Scientist: The target is a MerR family transcriptional regulator from Bacillota, and the site is a mostly helical surface with a few loop residues. The binder is a nanobody.

The target sequence is: MEYTIKDVAEQFNLAPHTLRYYETEGLLPPVHRLENGRRLYNETDLARIQMICCMRATGMSVESIKHYNDLNLRGDDTLPERRQIIEGQKEVVENHLREYQNYLELLKQKLQHYDSLIAEKQPQP

The starting nanobody is: EVQLVESGGGLVQAGGSLRLSCAASGFTVGLSRMTWYRQAPGKEREWVAAINIDGTKTYADSVKGRFTISRDNSKNTVYLQMNSLKPEDTAVYYCNVLVPDLDGWSSSYWGQGTQVTVSS

The predicted pose of the binder on its target:
């Protein structure tokens, strides 16, 4: 099963230039090219793009993802370093979760206030 | 140990609706990218719809506005609601998952497929 850059971009909700950028920056290994120069992605490439998208969604920079991928290619000797990178990113995500929890609490307080105002304007049975 | 079981296919008249289900085991649906593909006789398999980990949903142009992908994490199941079906939607529909491995690579798994036939 093979896909064009347009197919992959649509499936992952990415711009085609983003996929080319990932290849140029070394996040994605060189993708197979047809004789006419067009890129042809296989299922292994899609799996790699999936992981890049996951790491980007947690807030990792392109440089950090490249570093992580380079360590991964070196094998088991880099396990402690890879763990440290993931642990650091876990802390970043935990901080963002706490921020959104605080925002949610603010909204709950505003809703309680509006509920009180509405109740003041309505007849009681 | 990863398994995908599609169901809900069948014969339907043009303009009708079907809901496909993909029951998953051996991984968590909410932590994976789930994709529906289809393959008509004599054609190559094509993607239809995907739902990413962050909940973003994408669709092939041929199905936009007619098909809806969704997931139910409590049932570990992905759905494809197919409305306004056309004869050209006739195909075997496959569920696919890209499961993240612990070392940052992903593995691809496929279901057996469910037949959808749309009669004119």
């Amino acid at each position: 099963m093979e896909y064009t850059i347009k197919d992959v971009a649509e499936q992952f909700n990415l711009a085609p230039h983003t996929l080319r950028y990932y290849e140029t920056e070394g996040l994605l290994p060189p993708v197979h090219r047809l004789e006419n120069g067009r890129r042809l992605y296989n299922e292994t490439d899609l799996a790699r793009i999936q992981m890049i998208c996951c790491m980007r969604a947690t807030g990792m920079s392109v440089e950090s993802i490249k570093h992580y991928n380079d360590l991964n290619l070196r094998g088991d000797d880099t396990l402690p370093e890879r763990r440290q990178i993931i642990e650091g990113q876990k802390e970043v995500v935990e901080n963002h979760l706490r921020e959104y929890q605080n925002y949610l609490e603010l909204l709950k307080q505003k809703l309680q206030h509006y509920d009180s105002l509405i109740a003041e304007k309505q007849p009681q049975p | 140990e990863v398994q995908l079981v599609e169901s809900g296919g069948g014969l339907v008249q043009a303009g009708g609706s079907l809901r496909l289900s993909c029951a998953a085991s051996g991984f968590t649906v909410g932590l994976s990218r789930m994709t529906w593909y289809r393959q008509a006789p004599g054609k190559e398999r094509e993607w239809v719809a995907a739902i990413n980990i962050d909940g973003t949903k994408t669709y092939a142009d041929s199905v936009k506005g007619r098909f809806t992908i969704s997931r139910d994490n409590s049932k570990n199941t992905v759905y494809l609601q197919m409305n306004s079906l056309k004869p050209e939607d006739t195909a075997v529909y496959y569920c696919n998952v890209l499961v993240p491995d612990l070392d940052g690579w992903s593995s691809s798994y496929w279901g057996q497929g469910t037949q959808v036939t749309v009669s004119s």

How do they meet?

Colleague: The nanobody's framework, CDR1 and CDR2 cover the target's N-terminal region, including Q11, F12 and N13, while CDR3 lies along the target helix bearing A47 and Q50. Numbering is sequential along each chain, not by an antibody scheme. The structures and the changes in binding are all computed, with nothing measured. Each step is compared with the reference, the best design so far.

Scientist: What happens with L98G and D103L in the nanobody?

Colleague: Predicted binding is far weaker. Binder L98 rests against target L46, A47 and Q50, and binder D103 makes a backbone hydrogen bond to target N72. The variant cannot be placed reliably. Losing the leucine's packing is a plausible cause, but neither mutation is isolated.

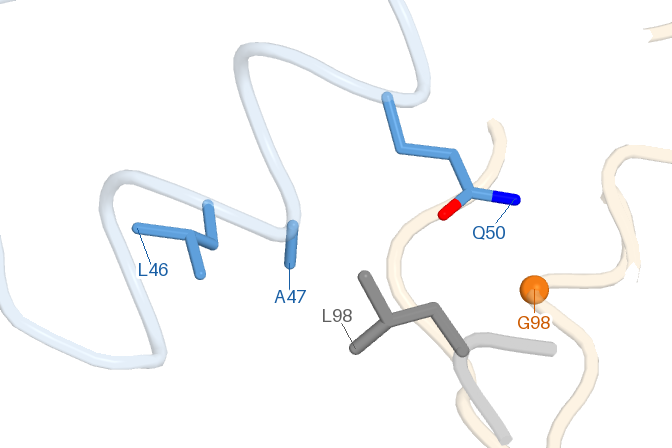
Binder L98G is shown by target L46, A47 and Q50, with the old side chain gray, the new one orange and target residues blue. Throughout, dashed lines are the polar contacts of just the one model drawn; the text follows the consensus of the predictions, so the two can differ.

Scientist: And R33I, L98M, D103G and S106T?

Colleague: That set underperforms in silico. It removes binder R33's hydrogen bonds to target Q11 and alters CDR3 residues touching target A47 and N72. Without a dependable pose, the cause stays open.

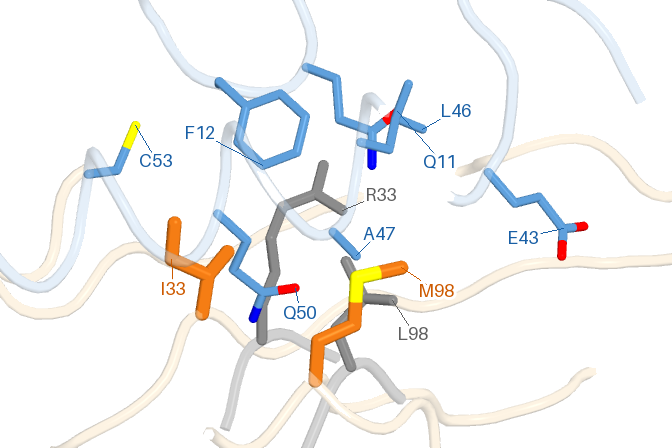
Binder L98M and R33I appear with target Q11, F12, L46, A47 and Q50.

Scientist: What about L98D with D103S?

Colleague: The pair is predicted to impair binding severely. No clear pose emerges, but aspartate would put a charge where leucine meets the target's nonpolar L46 and A47, which is probably costly.

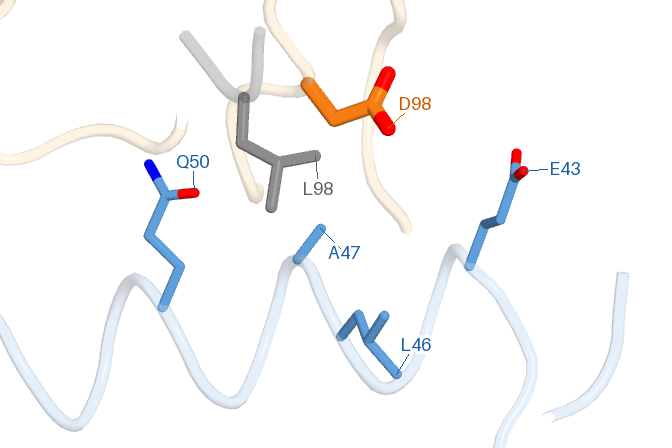
Binder L98D is drawn with target E43, L46, A47 and Q50.

Scientist: How do L102D and D103E fare?

Colleague: Predicted binding is about the same, so the starting design remains the reference. Binder position 102 has no lasting contact before or after. E103 keeps the bond to target N72, understandably, since that bond uses the binder's backbone.

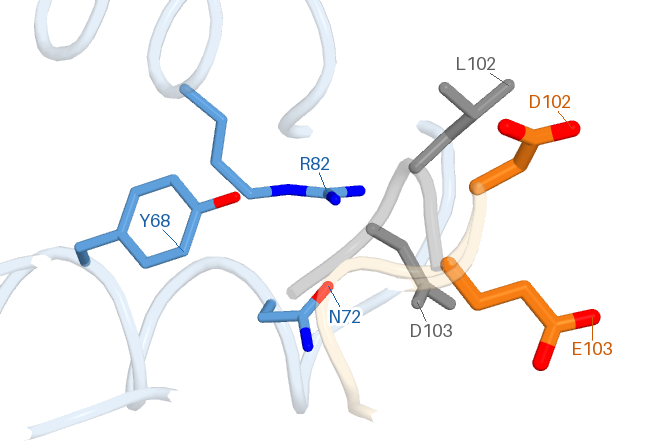
Binder D103E and L102D appear with target Y68, N72 and R82.

Scientist: What do R33L and T56I do?

Colleague: They are predicted to improve binding, and both enter the reference. Binder L33 gives up arginine's hydrogen bonds to target Q11 but stays against target F12, while binder I56 touches target N13 as threonine does. Binder N52 gains a bond to the target's F12 backbone, and binder I53 and P100 pick up target C53 and C54 respectively, though binder T58 loses target Q11. Added nonpolar packing may outweigh the lost bonds.

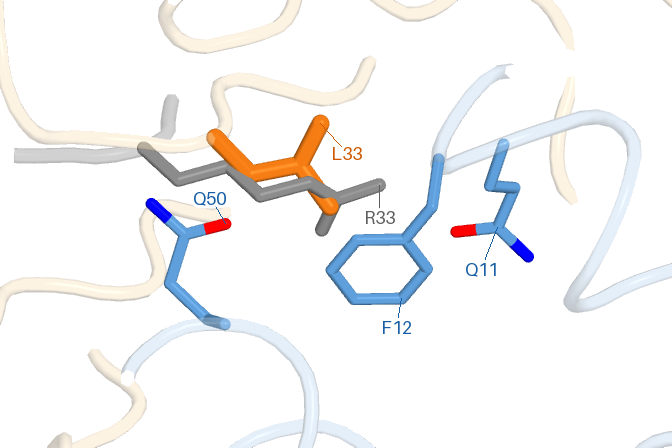
Binder R33L is shown with target Q11, F12 and Q50.

Scientist: And N52L with D101N?

Colleague: This variant outperforms the reference in silico and replaces it. Binder L52 trades the backbone bond for packing against target F12, an aromatic ring that should suit leucine. Binder position 101 only grazes target M51 either way. Binder T35 and T58 gain hydrogen bonds to target Q11, while binder Y37 loses its bond to target Y3. The contacts point toward N52L, but the credit belongs to the pair.

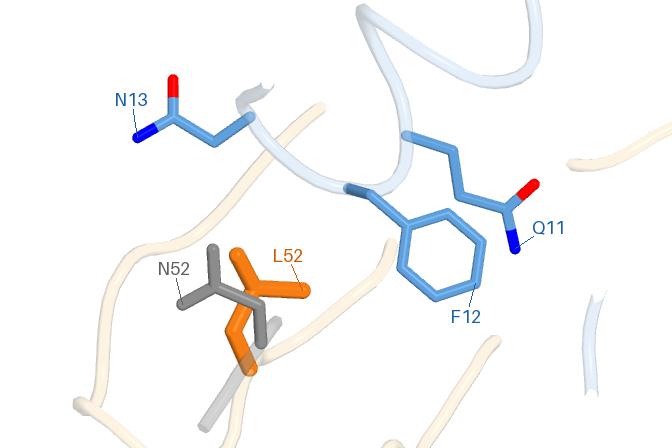
Binder N52L appears with target Q11, F12 and N13.

Scientist: What comes of L102F and S108N?

Colleague: Predicted binding is much weaker, and the pose is uncertain. In the reference, binder L102 has no stable partner and S108 merely brushes target E43, so the contacts do not explain the drop.

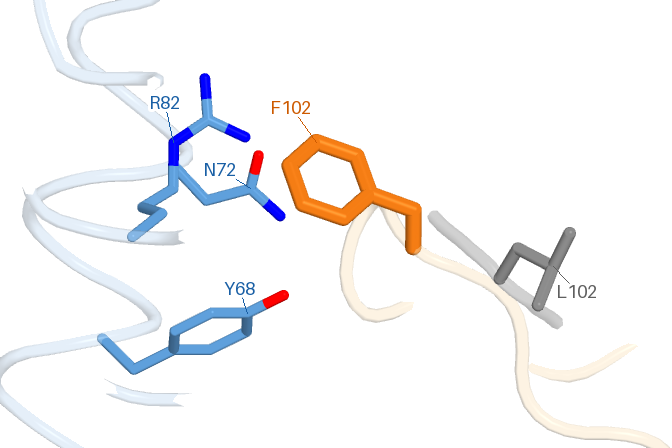
Binder L102F is laid onto the earlier design's pose, with target Y68, N72 and R82.

Scientist: How about L98P, P100G, G104F and S106N?

Colleague: They underperform badly in silico. Binder L98, P100 and S106 all lean on the target helix running from L46 to C54, and the variant has no trustworthy placement. Moving prolines and glycines changes which shapes a backbone can adopt, so CDR3 may no longer fit that helix.

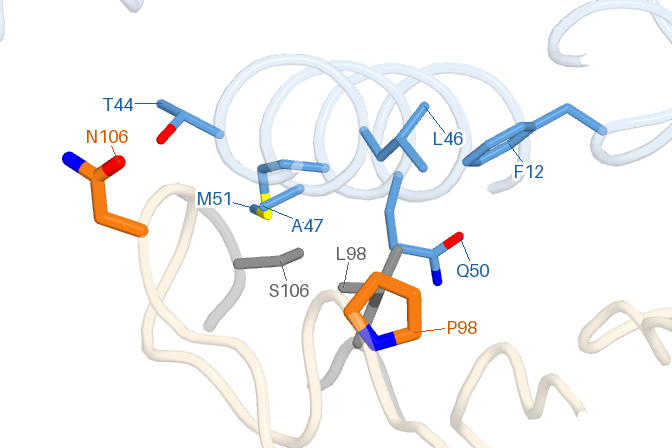
Binder L98P and S106N are laid onto the earlier pose, with target L46, A47, Q50 and M51.

Scientist: What does the step with L33T and G104H show?

Colleague: Predicted binding is essentially unchanged, and neither mutation is kept. Binder T33 exchanges packing on target F12 and Q50 for a hydrogen bond to that Q50. Binder H104 bonds to target N69 and lies against N72, where glycine hardly makes contact, but binder P100 leaves target C54. The gains and losses may cancel.

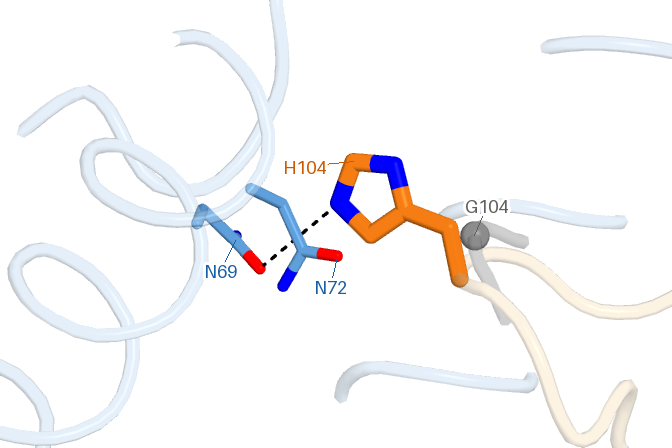
Binder G104H is drawn with target N69 and N72.

Scientist: And T35K, L52F, I53L and N101M?

Colleague: Together they are predicted to impair binding greatly. Each position keeps its target partner: Q11, F12, C54 and, faintly, M51. Elsewhere some hydrogen bonds form, while binder P100 and W105 lose target C54 and M51 respectively. Bulkier side chains might shift the fit, but the contacts give no clear explanation.

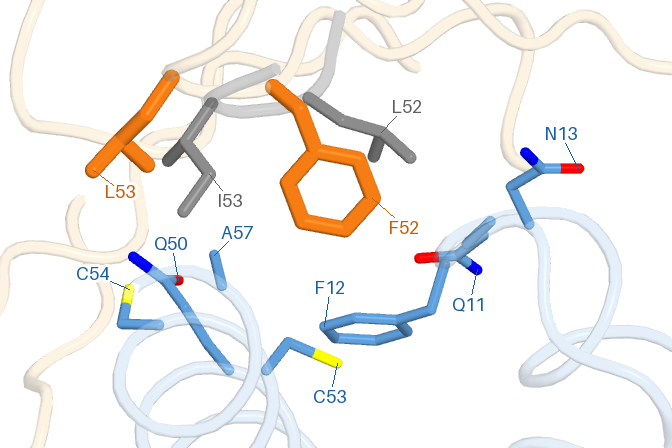
Binder L52F and I53L appear with target F12, N13, C53 and C54.

Scientist: What about L33W and T58Q?

Colleague: Predicted binding is far weaker. Binder W33 adds target Q11 to leucine's partners, F12 and Q50, and binder Q58 bonds to target N13 instead of the Q11 backbone. Meanwhile binder L52 and I53 come off target F12 and C54, suggesting that the larger residues crowd CDR2 away.

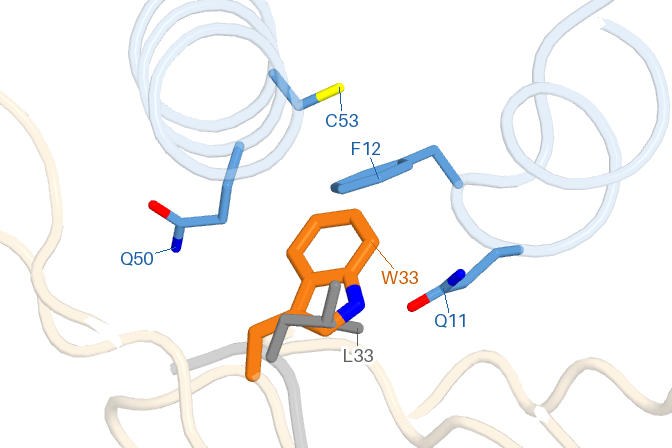
Binder L33W is shown with target Q11, F12, Q50 and C53.

Scientist: How do L33M, I53T, L102F and W105P fare?

Colleague: Predicted binding is stronger, and all four join the reference. Where leucine has no regular partner, binder F102 settles against target M51, M55 and I86, a hydrophobic patch suited to an aromatic ring, and makes a backbone hydrogen bond to target Y68. Binder P105 gives up tryptophan's contacts with target M51 and I52, keeping R48 and adding A47. Binder M33 adds target Q11, while binder T53 retains only a light touch on the target.

Since L102F also appears in a much poorer variant, context seems to matter. Perhaps replacing the tryptophan frees target M51 for the ring, though no variant isolates this.

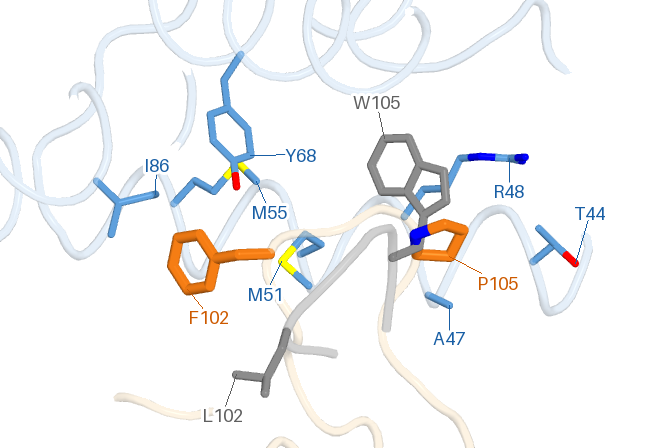
Binder W105P and L102F appear with target A47, R48, M51, M55, Y68 and I86.

Scientist: What happens with N101S and P105R?

Colleague: The variant underperforms by a wide margin in silico. Binder S101 largely loses asparagine's contact with target M51, and binder R105 holds neither of proline's partners, target A47 and R48. Neighbouring binder S106 loses its hydrogen bonds too. Proline may help shape this loop, and arginine may be repelled by target R48.

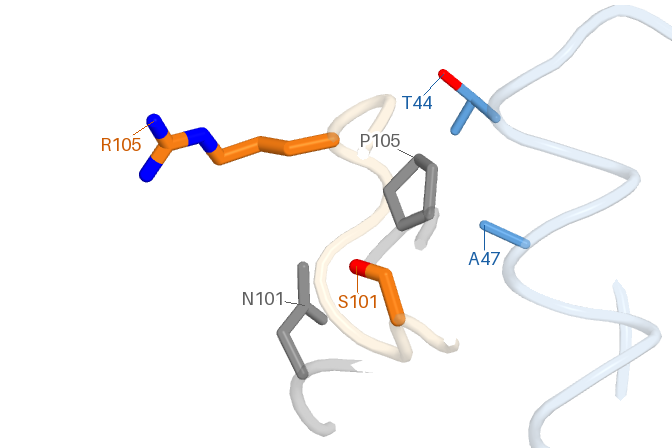
Binder P105R and N101S are shown with target T44 and A47, the old binder laid onto the new pose.

Scientist: And L98S, P100I, D103L and P105W?

Colleague: These are predicted to impair binding sharply, and no reliable pose results. Binder L98, P100 and P105 together cover target A47, R48, Q50, M51 and C54. Replacing the leucine and both prolines probably disturbs packing and loop shape at once.

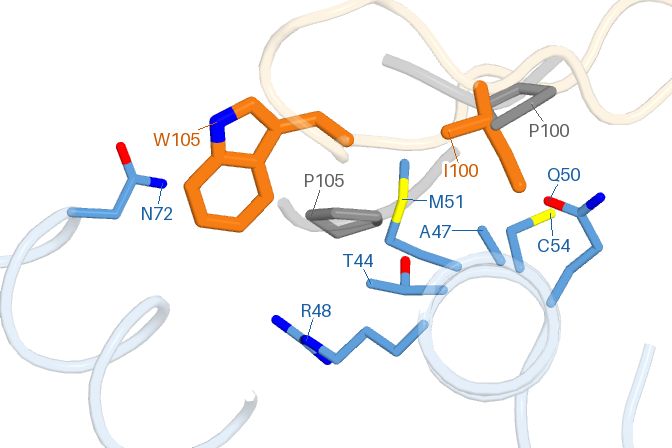
Binder P100I and P105W are laid onto the earlier pose, with target A47, R48, M51 and C54.

Scientist: What do S32G and S108N do?

Colleague: They perform on a par with the reference in silico and are not carried forward. Binder position 32 has no consistent contact either way. Binder N108 gains a hydrogen bond to target E43, and binder F102 shifts from target M51 to C54. The new bond may merely replace bonds to water.

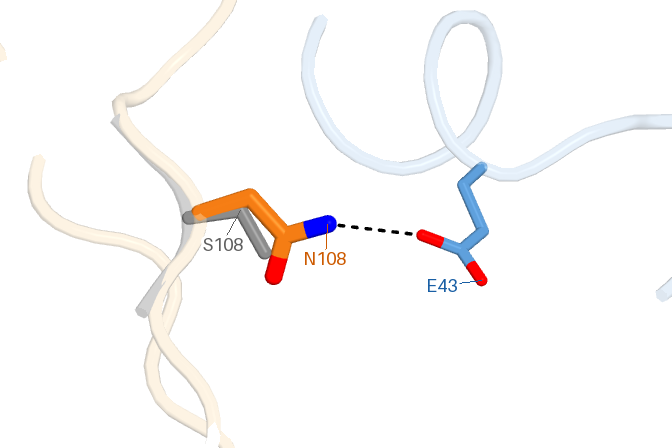
Binder S108N is drawn with target E43.

Scientist: How about L52I, P100F, G104F and P105T?

Colleague: Predicted binding is much weaker. Binder positions 52 and 100 keep their partners, and F104 spreads over target R48, M51 and N69. However, binder T105 disengages, N101 and F102 lose target M51, and binder D103 loses its bond to target N72. The new rings may displace existing CDR3 contacts.

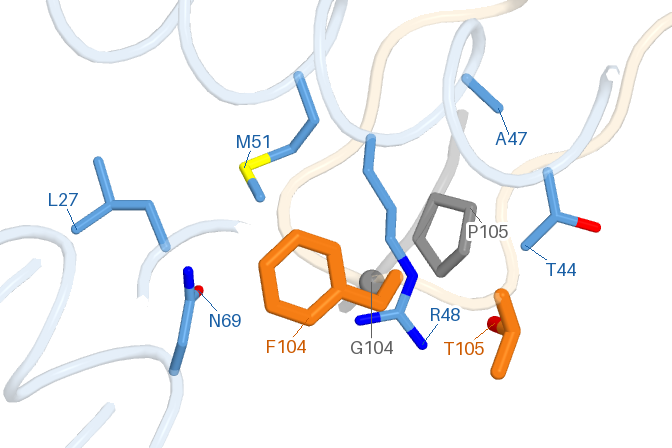
Binder G104F and P105T appear with target A47, R48, M51 and N69.

Scientist: What comes of I56T, V99P, P100F and F102L?

Colleague: This step underperforms in silico. Binder positions 56 and 100 keep their contacts, and 99 still has no steady one. Binder L102, though, only skims target M51, losing the rest of the patch and the bond to target Y68. Leucine may fill that space less well, although the other mutations could also reshape the loop.

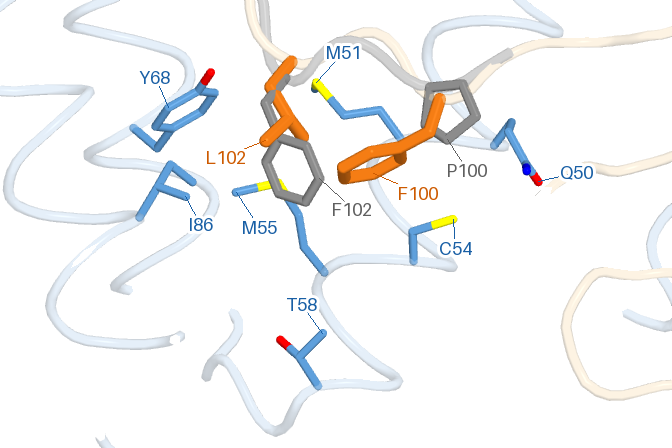
Binder F102L and P100F are shown with target M51, C54, M55, Y68 and I86.

Scientist: And T35W with F102V?

Colleague: They are predicted to impair binding heavily. Binder V102 leaves the hydrophobic patch and makes just a backbone bond to target N72. Binder W35 gains a hydrogen bond to target Q11 and packing on F12, but binder Y37 loses its own bond to that Q11. Valine is probably too short, and the tryptophan's bulk may contribute.

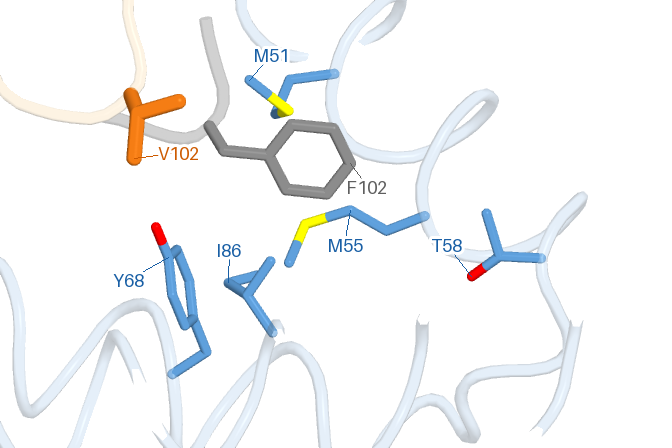
Binder F102V appears with target M51, M55, Y68 and I86.

Scientist: Which design is best overall?

Colleague: The one carrying R33M, N52L, I53T, T56I, D101N, L102F and W105P. Its predicted binding is far stronger than the starting nanobody's, and its interface is modelled with confidence.

Its sequence is: EVQLVESGGGLVQAGGSLRLSCAASGFTVGLSMMTWYRQAPGKEREWVAAILTDGIKTYADSVKGRFTISRDNSKNTVYLQMNSLKPEDTAVYYCNVLVPNFDGPSSSYWGQGTQVTVSS

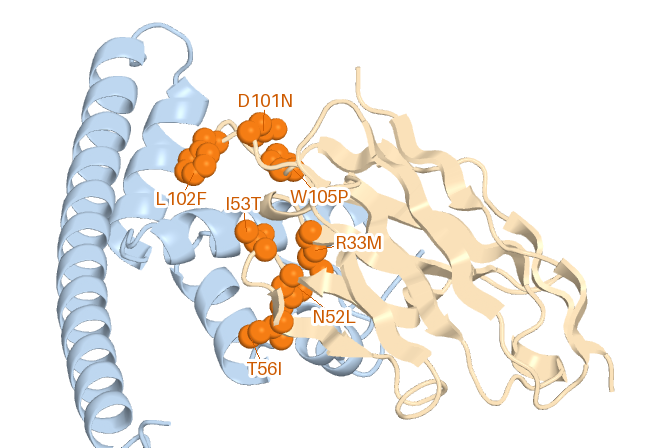
The whole final complex shows the target in pale blue and the binder in pale orange, with side chains that differ from the start as orange spheres.

Scientist: So what does this target want from a binder?

Colleague: The predictions favor nonpolar packing in two areas. Around target F12 and N13, they favor medium-sized side chains such as binder M33, L52 and I56. Beside these, binder Y37 and T58 hydrogen-bond to target Q11, and binder W47 covers target E10 and Q11.

Along the target helix from A47 to M55, they favor leucine at binder 98, prolines at 100 and 105, and, in that setting, phenylalanine at 102 reaching target M51, M55 and I86. Backbone hydrogen bonds from binder D103 to target N72 and from binder S106 to target A47 complete the fit.

They disfavor variants that replace binder L98 or P100, shrink F102, put arginine at 105, or add large aromatics at 33, 35 or 52. Because the mutations come in groups, these preferences are inferences. Extra hydrogen bonds or contacts alone do not ensure better predicted binding, so avoid buying them at the cost of existing packing.